# Designing an antibody Fv against a bacterial heme-binding protein

## The target and its site

The target is a bacterial heme-binding protein, possibly one domain of it.

Target sequence: MKTKQVITLDDAKRVAAAARAEAAGNHWDVVIAIVDEGGHLKYFEREDAMIGSIEVAIAKAKSALLFRRPSKLWEDKVVAGNSGCLSMPGVLATEGGLPLIIGDDVVGAIGVSGVKSSEDGQVAAAGAKAL

The site is largely helical. One stretch presents K72, L73, E75, D76 and K77, and another runs from S117 through Q122 to K129. Strand residues L98, P99 and I101 offer nonpolar surface, while loops contribute R68, R69, E95 and D104.

The binder is an antibody Fv with a heavy chain (HC) and a light chain (LC). Numbering is sequential along each chain, and residues without a chain label belong to the target.

Starting design: VH: QVQLQQSGPGLVKPSGTLSLTCAVSGAKHFPFSHWSWVRQSPGRGLEWIGGIYIDIDKNYSPSLKSRVTMSVDQPKNQFSLHLTSVTAADTAVYYCARGLMFKSYWGQGTLVTVSS VL: DIQLTQSPSSLSVSVGDRVTITCRASQAIDKRLAWYQQKPGKAPKLLLYAASLAQSGVPSRFSGSGSGTDFTLTISSLQPEDFATYYCQHISGDRFFGGGTKVEIK

Modelled complex:
Amino acid sequence: MKTKQVITLDDAKRVAAAARAEAAGNHWDVVIAIVDEGGHLKYFEREDAMIGSIEVAIAKAKSALLFRRPSKLWEDKVVAGNSGCLSMPGVLATEGGLPLIIGDDVVGAIGVSGVKSSEDGQVAAAGAKAL
Amino acid sequence: QVQLQQSGPGLVKPSGTLSLTCAVSGAKHFPFSHWSWVRQSPGRGLEWIGGIYIDIDKNYSPSLKSRVTMSVDQPKNQFSLHLTSVTAADTAVYYCARGLMFKSYWGQGTLVTVSS
Amino acid sequence: DIQLTQSPSSLSVSVGDRVTITCRASQAIDKRLAWYQQKPGKAPKLLLYAASLAQSGVPSRFSGSGSGTDFTLTISSLQPEDFATYYCQHISGDRFFGGGTKVEIK
Repeated sequence: MKTKQVITLDDAKRVAAAARAEAAGNHWDVVIAIVDEGGHLKYFEREDAMIGSIEVAIAKAKSALLFRRPSKLWEDKVVAGNSGCLSMPGVLATEGGLPLIIGDDVVGAIGVSGVKSSEDGQVAAAGAKAL
Repeated sequence: QVQLQQSGPGLVKPSGTLSLTCAVSGAKHFPFSHWSWVRQSPGRGLEWIGGIYIDIDKNYSPSLKSRVTMSVDQPKNQFSLHLTSVTAADTAVYYCARGLMFKSYWGQGTLVTVSS
Repeated sequence: DIQLTQSPSSLSVSVGDRVTITCRASQAIDKRLAWYQQKPGKAPKLLLYAASLAQSGVPSRFSGSGSGTDFTLTISSLQPEDFATYYCQHISGDRFFGGGTKVEIK
């Protein structure tokens, strides 16, 4: 059997705090969701972001974990006219989902929703950097 | 740490094929990154040649797409560039690059001269 | 294709100066822009991602702003090690670079 690192709640809190700080500094209301290495919700917060952003943020995180890549990849493919990826289970083709990476290992993912997709991505990036 | 080591001939004859290889060490998530080739002609700026997300997407610069191919040898952890029908205008320093989120890893650069 | 126009193409400046470099996209790219620093004979180094997010180890004097089409890289107080060429890059499926801005000693 192999040993692997797993994200802790304290790790998730640190990531979320950095993401929240980036959103607050821009006066953005967002949902921040973090999933563990199995794709299960580890951390969630929402101030005054619209309720439609709840499931979107979670789905962005799950997509980034499932495919071990930013959800932005799928948005870029759709914008380029290649929409076939939308039929793949678990794809969320909107920027704002990022893998959480230690060394070469994906240990979880963050998802952010509430503003423009590139702004969601900026918030998610600020959080992921803090890991 | 991820390290990118470039190899390939530094001199190519006109109308020949420029072939470069980027060997990657320290990375076990090879297909999860964006891999790209970038070149820089003497005294000029950076020019994106193309890039790949393995098994998902390949994008080539429109001005080069008819002459460029990129490939991955996963067992060897290598990323290759092939540019056909080269001219003196293709003389440049060629870089391979790996983007993983906000991290950017670059090879050392390879000067390729196209000369008869 | 999205074209990036950097200005100025070169700057002659002194240590301690505030440096401002602009990058204009031919169409809206929102926050999808990176900034790079390149010293002679070296590979480019990523400074900023998502228009404004600094990489680890990038000094706080480097900052970025902008969204949509107009972007700015600012060095608040230029240091000797900051003399280099700076490039913006659109980060999408296509990853075109701007023409570069050479920052050199006055």

Initially, the first HC loop meets R68, R69, D104 and D105, the second lies against L73 to K77, and the third covers the nonpolar strands. The LC reaches K72, D76, E95 and the helix bearing Q122.

Every structure and outcome here is a computed prediction, with no laboratory measurement behind it. Each mutant is built on and compared with the incumbent, the best design so far.

## LC A50Y

The predicted affinity of LC A50Y comes out far ahead of the starting design's, making this mutant the incumbent.

LC A50, in the second LC loop, touches only Q122. Tyrosine packs against G121, Q122, A125 and E95, and hydrogen bonds to E95. Glycine and alanine leave room on a helix face, so the likely explanation is that the ring fills this space while its hydroxyl reaches the carboxylate.

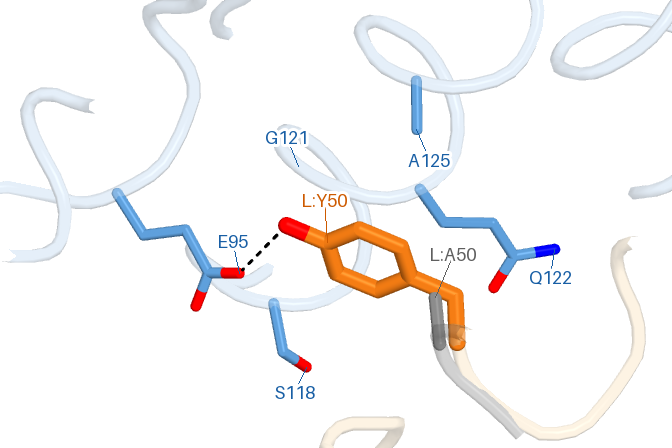
LC A50Y is shown near E95, G121, Q122 and A125, with the old side chain gray, the new one orange and target residues blue. The close-ups each come from a single predicted structure, whose polar contacts are dashed; the text goes by what most predictions agree on, which may be fewer bonds.

## LC K31L + LC L53Y

With LC K31L + LC L53Y, predicted affinity decreases relative to the incumbent, and neither substitution is kept.

In the first LC loop, leucine retains the backbone hydrogen bond to S118 and adds packing against W28 and E119, but loses lysine's hydrogen bond to Q122. LC Y53 keeps A126 and reaches E22 and K129, giving up leucine's contacts with Q122 and A125. Both changes withdraw from Q122, a plausible cost, although we cannot apportion it between them.

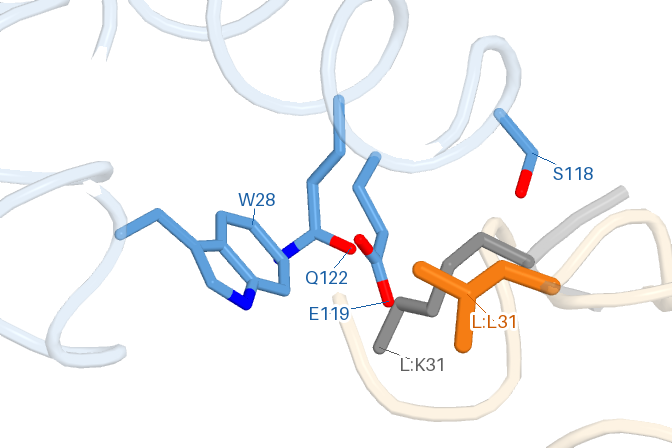
LC K31L is shown with W28, S118, E119 and Q122.

## LC R32N + LC G93K

The model suggests that LC R32N + LC G93K severely hinders recognition of the target, so the incumbent stands.

LC R32 forms salt bridges with E75 and E95, hydrogen bonds to S117, and packs against S118 and K72, despite sharing the latter's charge. The shorter, neutral asparagine only grazes K72 and E95. In the third LC loop, LC G93 makes a backbone hydrogen bond to D76, whereas lysine finds no lasting partner. Either loss could contribute.

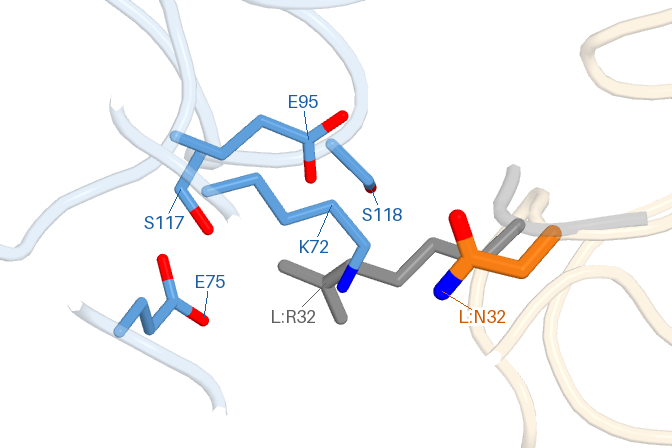
LC R32N is shown with K72, E75, E95, S117 and S118.

## LC R32S

With LC R32S in place, the binder is predicted to underperform the incumbent by a wide margin, and arginine stays.

Serine cannot replace the salt bridges and hardly reaches K72. Neighbors suffer too: LC Y50 stops packing on E95, and LC K31 and LC I91 lose backbone hydrogen bonds. This single substitution isolates the position, suggesting that arginine's reach and charge also help seat the surrounding loops.

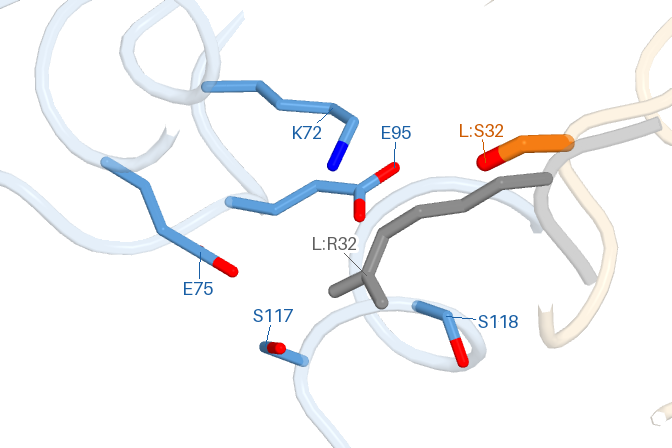
LC R32S is shown with K72, E75, E95, S117 and S118.

## LC Y50H

For LC Y50H, the model expects binding to fall sharply, so tyrosine is retained.

Histidine still packs against G121 and Q122, but loses A125 and all contact with E95. An aromatic ring alone is apparently insufficient. The smaller imidazole seems unable to span the distance from helix to carboxylate.

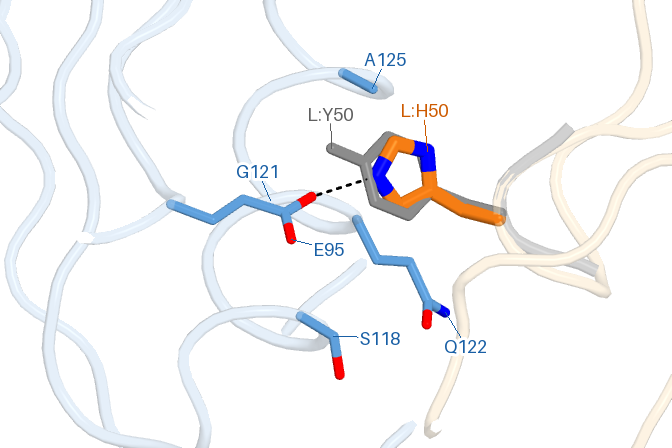
LC Y50H is shown with E95, G121, Q122 and A125.

## LC R32K + LC Y50T

LC R32K + LC Y50T greatly weakens predicted binding and is discarded.

The model cannot place this mutant reliably, so its contacts cannot be interpreted. Lysine preserves a positive charge and threonine a hydroxyl, but the guanidinium group and the ring, both partners of E95, disappear together. Whether lysine alone would serve remains untested.

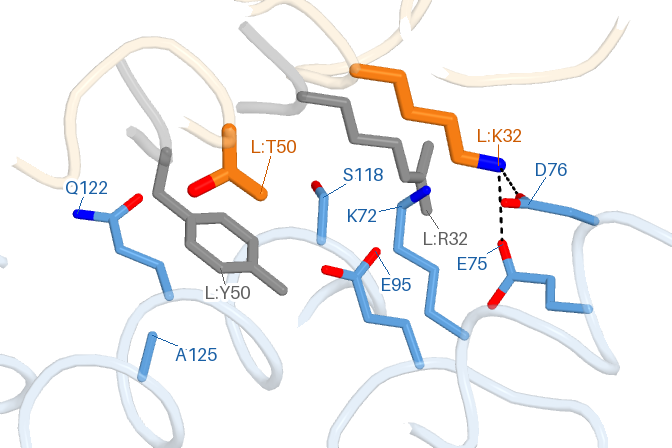
LC R32K + LC Y50T is shown with K72, E75, E95, S118, Q122 and A125.

## LC K31N

The predicted affinity of LC K31N comes out ahead, and this mutant becomes the incumbent.

Like lysine, asparagine packs on S118 and hydrogen bonds to Q122. It also bonds to the S118 backbone, while neighboring LC D30 gains packing and a hydrogen bond with S118. A compact amide may let the loop settle closer to this polar helix end. HC F102 loses contact with K129, which the design tolerates.

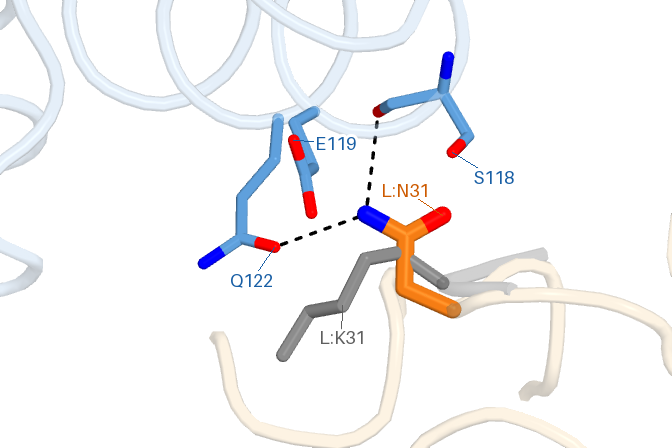
LC K31N is shown with S118, E119 and Q122.

## HC F32L + LC S92N

With HC F32L + LC S92N, predicted affinity roughly matches the incumbent's, and the pair is not adopted.

In the first HC loop, leucine packs against R68, D104 and V106 as phenylalanine does. LC S92, in the third LC loop, only brushes K72 and D76, whereas asparagine hydrogen bonds to K72. Meanwhile LC R32 loses S117 and S118, perhaps offsetting the new bond.

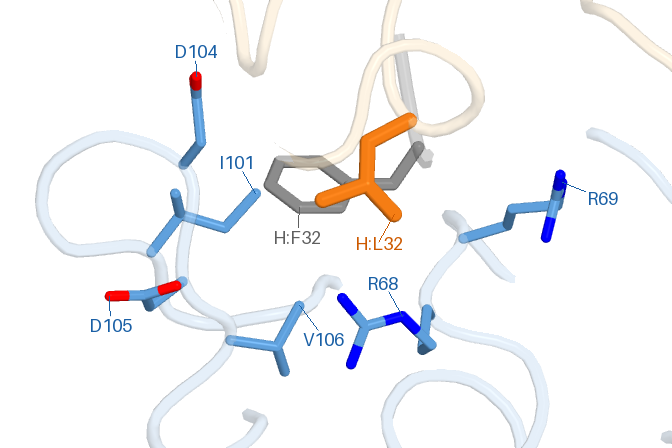
HC F32L is shown with R68, D104 and V106.

## HC F32A

The model suggests that HC F32A has little effect on recognition, so the incumbent remains.

Alanine gives up the packing on R68, D104 and V106, keeping only glancing contacts with R68, R69 and I101. Since removing the whole ring costs so little, this packing probably contributes little. Being in contact does not make a residue essential.

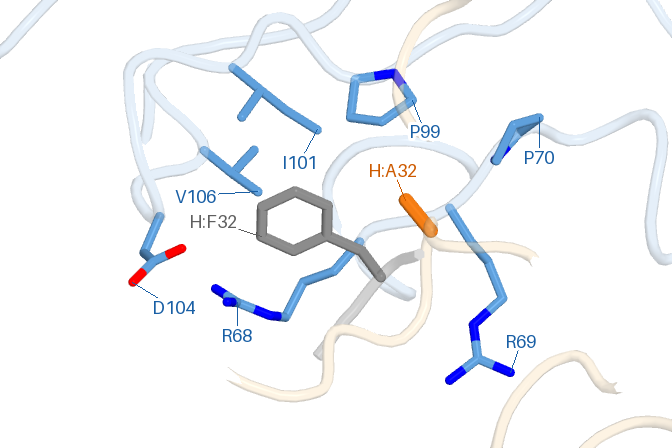
HC F32A is shown with R68, R69, I101, D104 and V106.

## HC I54P + LC S92F

With HC I54P + LC S92F in place, the binder is predicted to outperform the incumbent, and both substitutions carry forward.

LC F92 packs against K72, which serine scarcely touches; an aromatic face suits lysine's long hydrocarbon stem. In the second HC loop, proline loses isoleucine's backbone hydrogen bond to R69, though it might stiffen the loop. Neither substitution is tested alone, so the credit stays with the pair. LC R32 also loses its bonds to E75 and S117 while keeping E95, suggesting that those two are dispensable here.

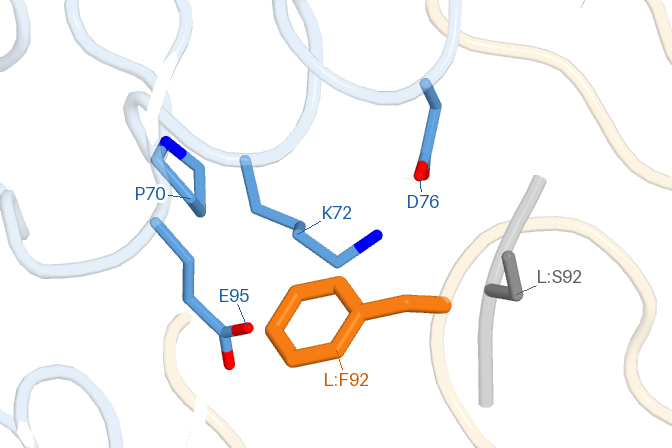
LC S92F is shown with P70, K72, D76 and E95.

## HC F32I

For HC F32I, the model expects binding to hold, and the incumbent is unchanged.

HC F32 now packs on R68 and R69. Isoleucine keeps R68 and exchanges R69 for D104. As with alanine, the position appears indifferent to losing its ring.

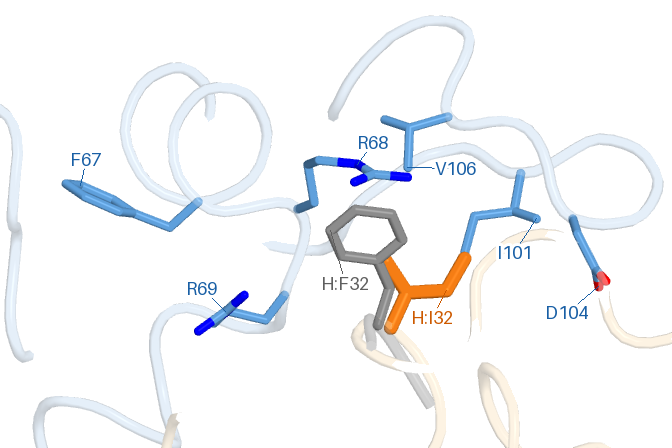
HC F32I is shown with R68, R69 and D104.

## HC F32L

HC F32L leaves predicted binding essentially unchanged and is not kept.

Leucine, now tested alone, retains R68 and trades R69 for V106. Nonpolar side chains of quite different sizes thus appear interchangeable here.

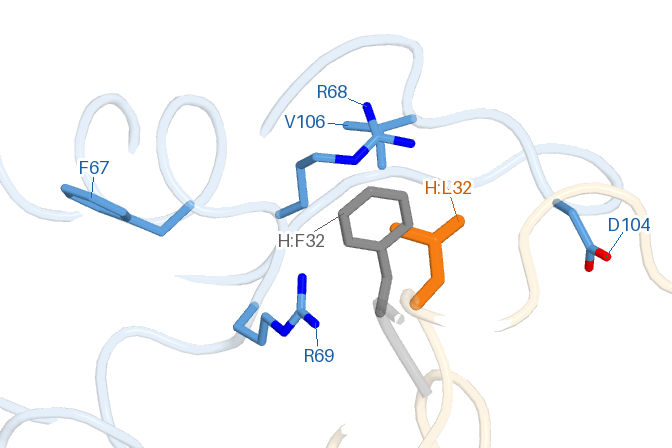
HC F32L is shown with R68, R69 and V106.

## HC I56D + LC F92Y

The predicted affinity of HC I56D + LC F92Y comes out about even, so the incumbent stays.

HC I56 packs against R69, L73, W74 and K77, but aspartate holds none of these contacts. HC K28 also loses D104 and D105. In exchange, LC Y92 extends the packing on K72 to P70 and L73, and HC D57 gains a salt bridge with R69. Gains may balance losses, or both substitutions may matter little.

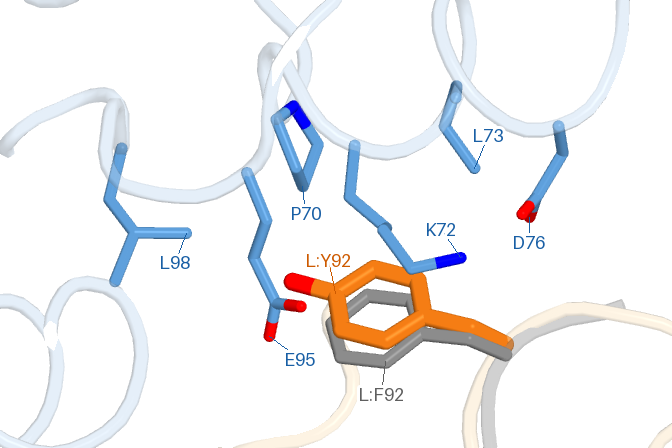
LC F92Y is shown with P70, K72 and L73.

## LC Y50D

With LC Y50D, predicted affinity decreases greatly relative to the incumbent, and the substitution is rejected.

Aspartate abandons tyrosine's packing and hydrogen bond, and the binder shifts on the target. It forms a salt bridge with K72 but sits close to the like-charged E95. Repulsion and lost packing probably outweigh the new ion pair.

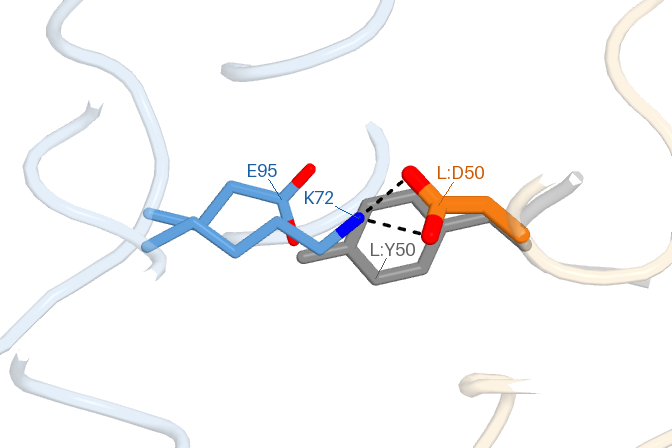
LC Y50D is shown with K72 and E95, with the old binder laid onto the new pose.

## The final design

The best design combines LC A50Y + LC K31N + HC I54P + LC S92F. Its predicted binding is far stronger than the starting design's, and its interface is modelled with confidence.

Final design: VH: QVQLQQSGPGLVKPSGTLSLTCAVSGAKHFPFSHWSWVRQSPGRGLEWIGGIYPDIDKNYSPSLKSRVTMSVDQPKNQFSLHLTSVTAADTAVYYCARGLMFKSYWGQGTLVTVSS VL: DIQLTQSPSSLSVSVGDRVTITCRASQAIDNRLAWYQQKPGKAPKLLLYYASLAQSGVPSRFSGSGSGTDFTLTISSLQPEDFATYYCQHIFGDRFFGGGTKVEIK

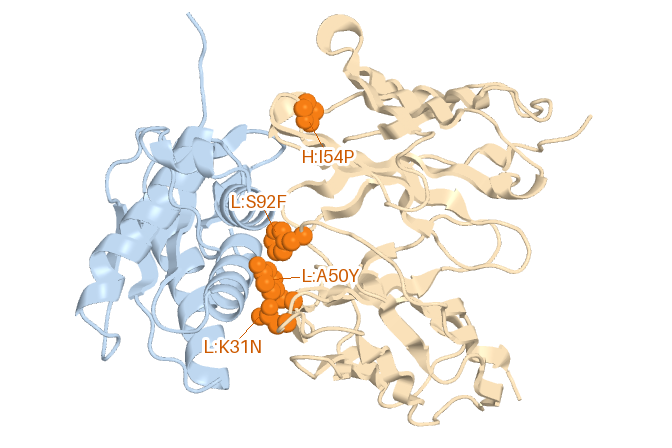
The whole final complex is shown with the target pale blue, the binder pale orange and the side chains that differ from the start as orange spheres.

## What this target wants from a binder

The predictions favor, above all, two LC residues converging on E95: tyrosine at LC 50, which also covers G121, Q122 and A125, and arginine at LC 32, which supplies a salt bridge. They favor a compact amide at LC 31, beside S118 and Q122. An aromatic ring at LC 92 against K72 is favored in combination with proline at HC 54.

HC L100, HC M101 and HC F102 cover the nonpolar strands, but their importance is untested. HC 32 accepts all the nonpolar residues tried, large or small.

The predictions argue against shortening LC R32 to a neutral residue, replacing LC Y50 with a smaller or acidic one, and giving up contacts with Q122.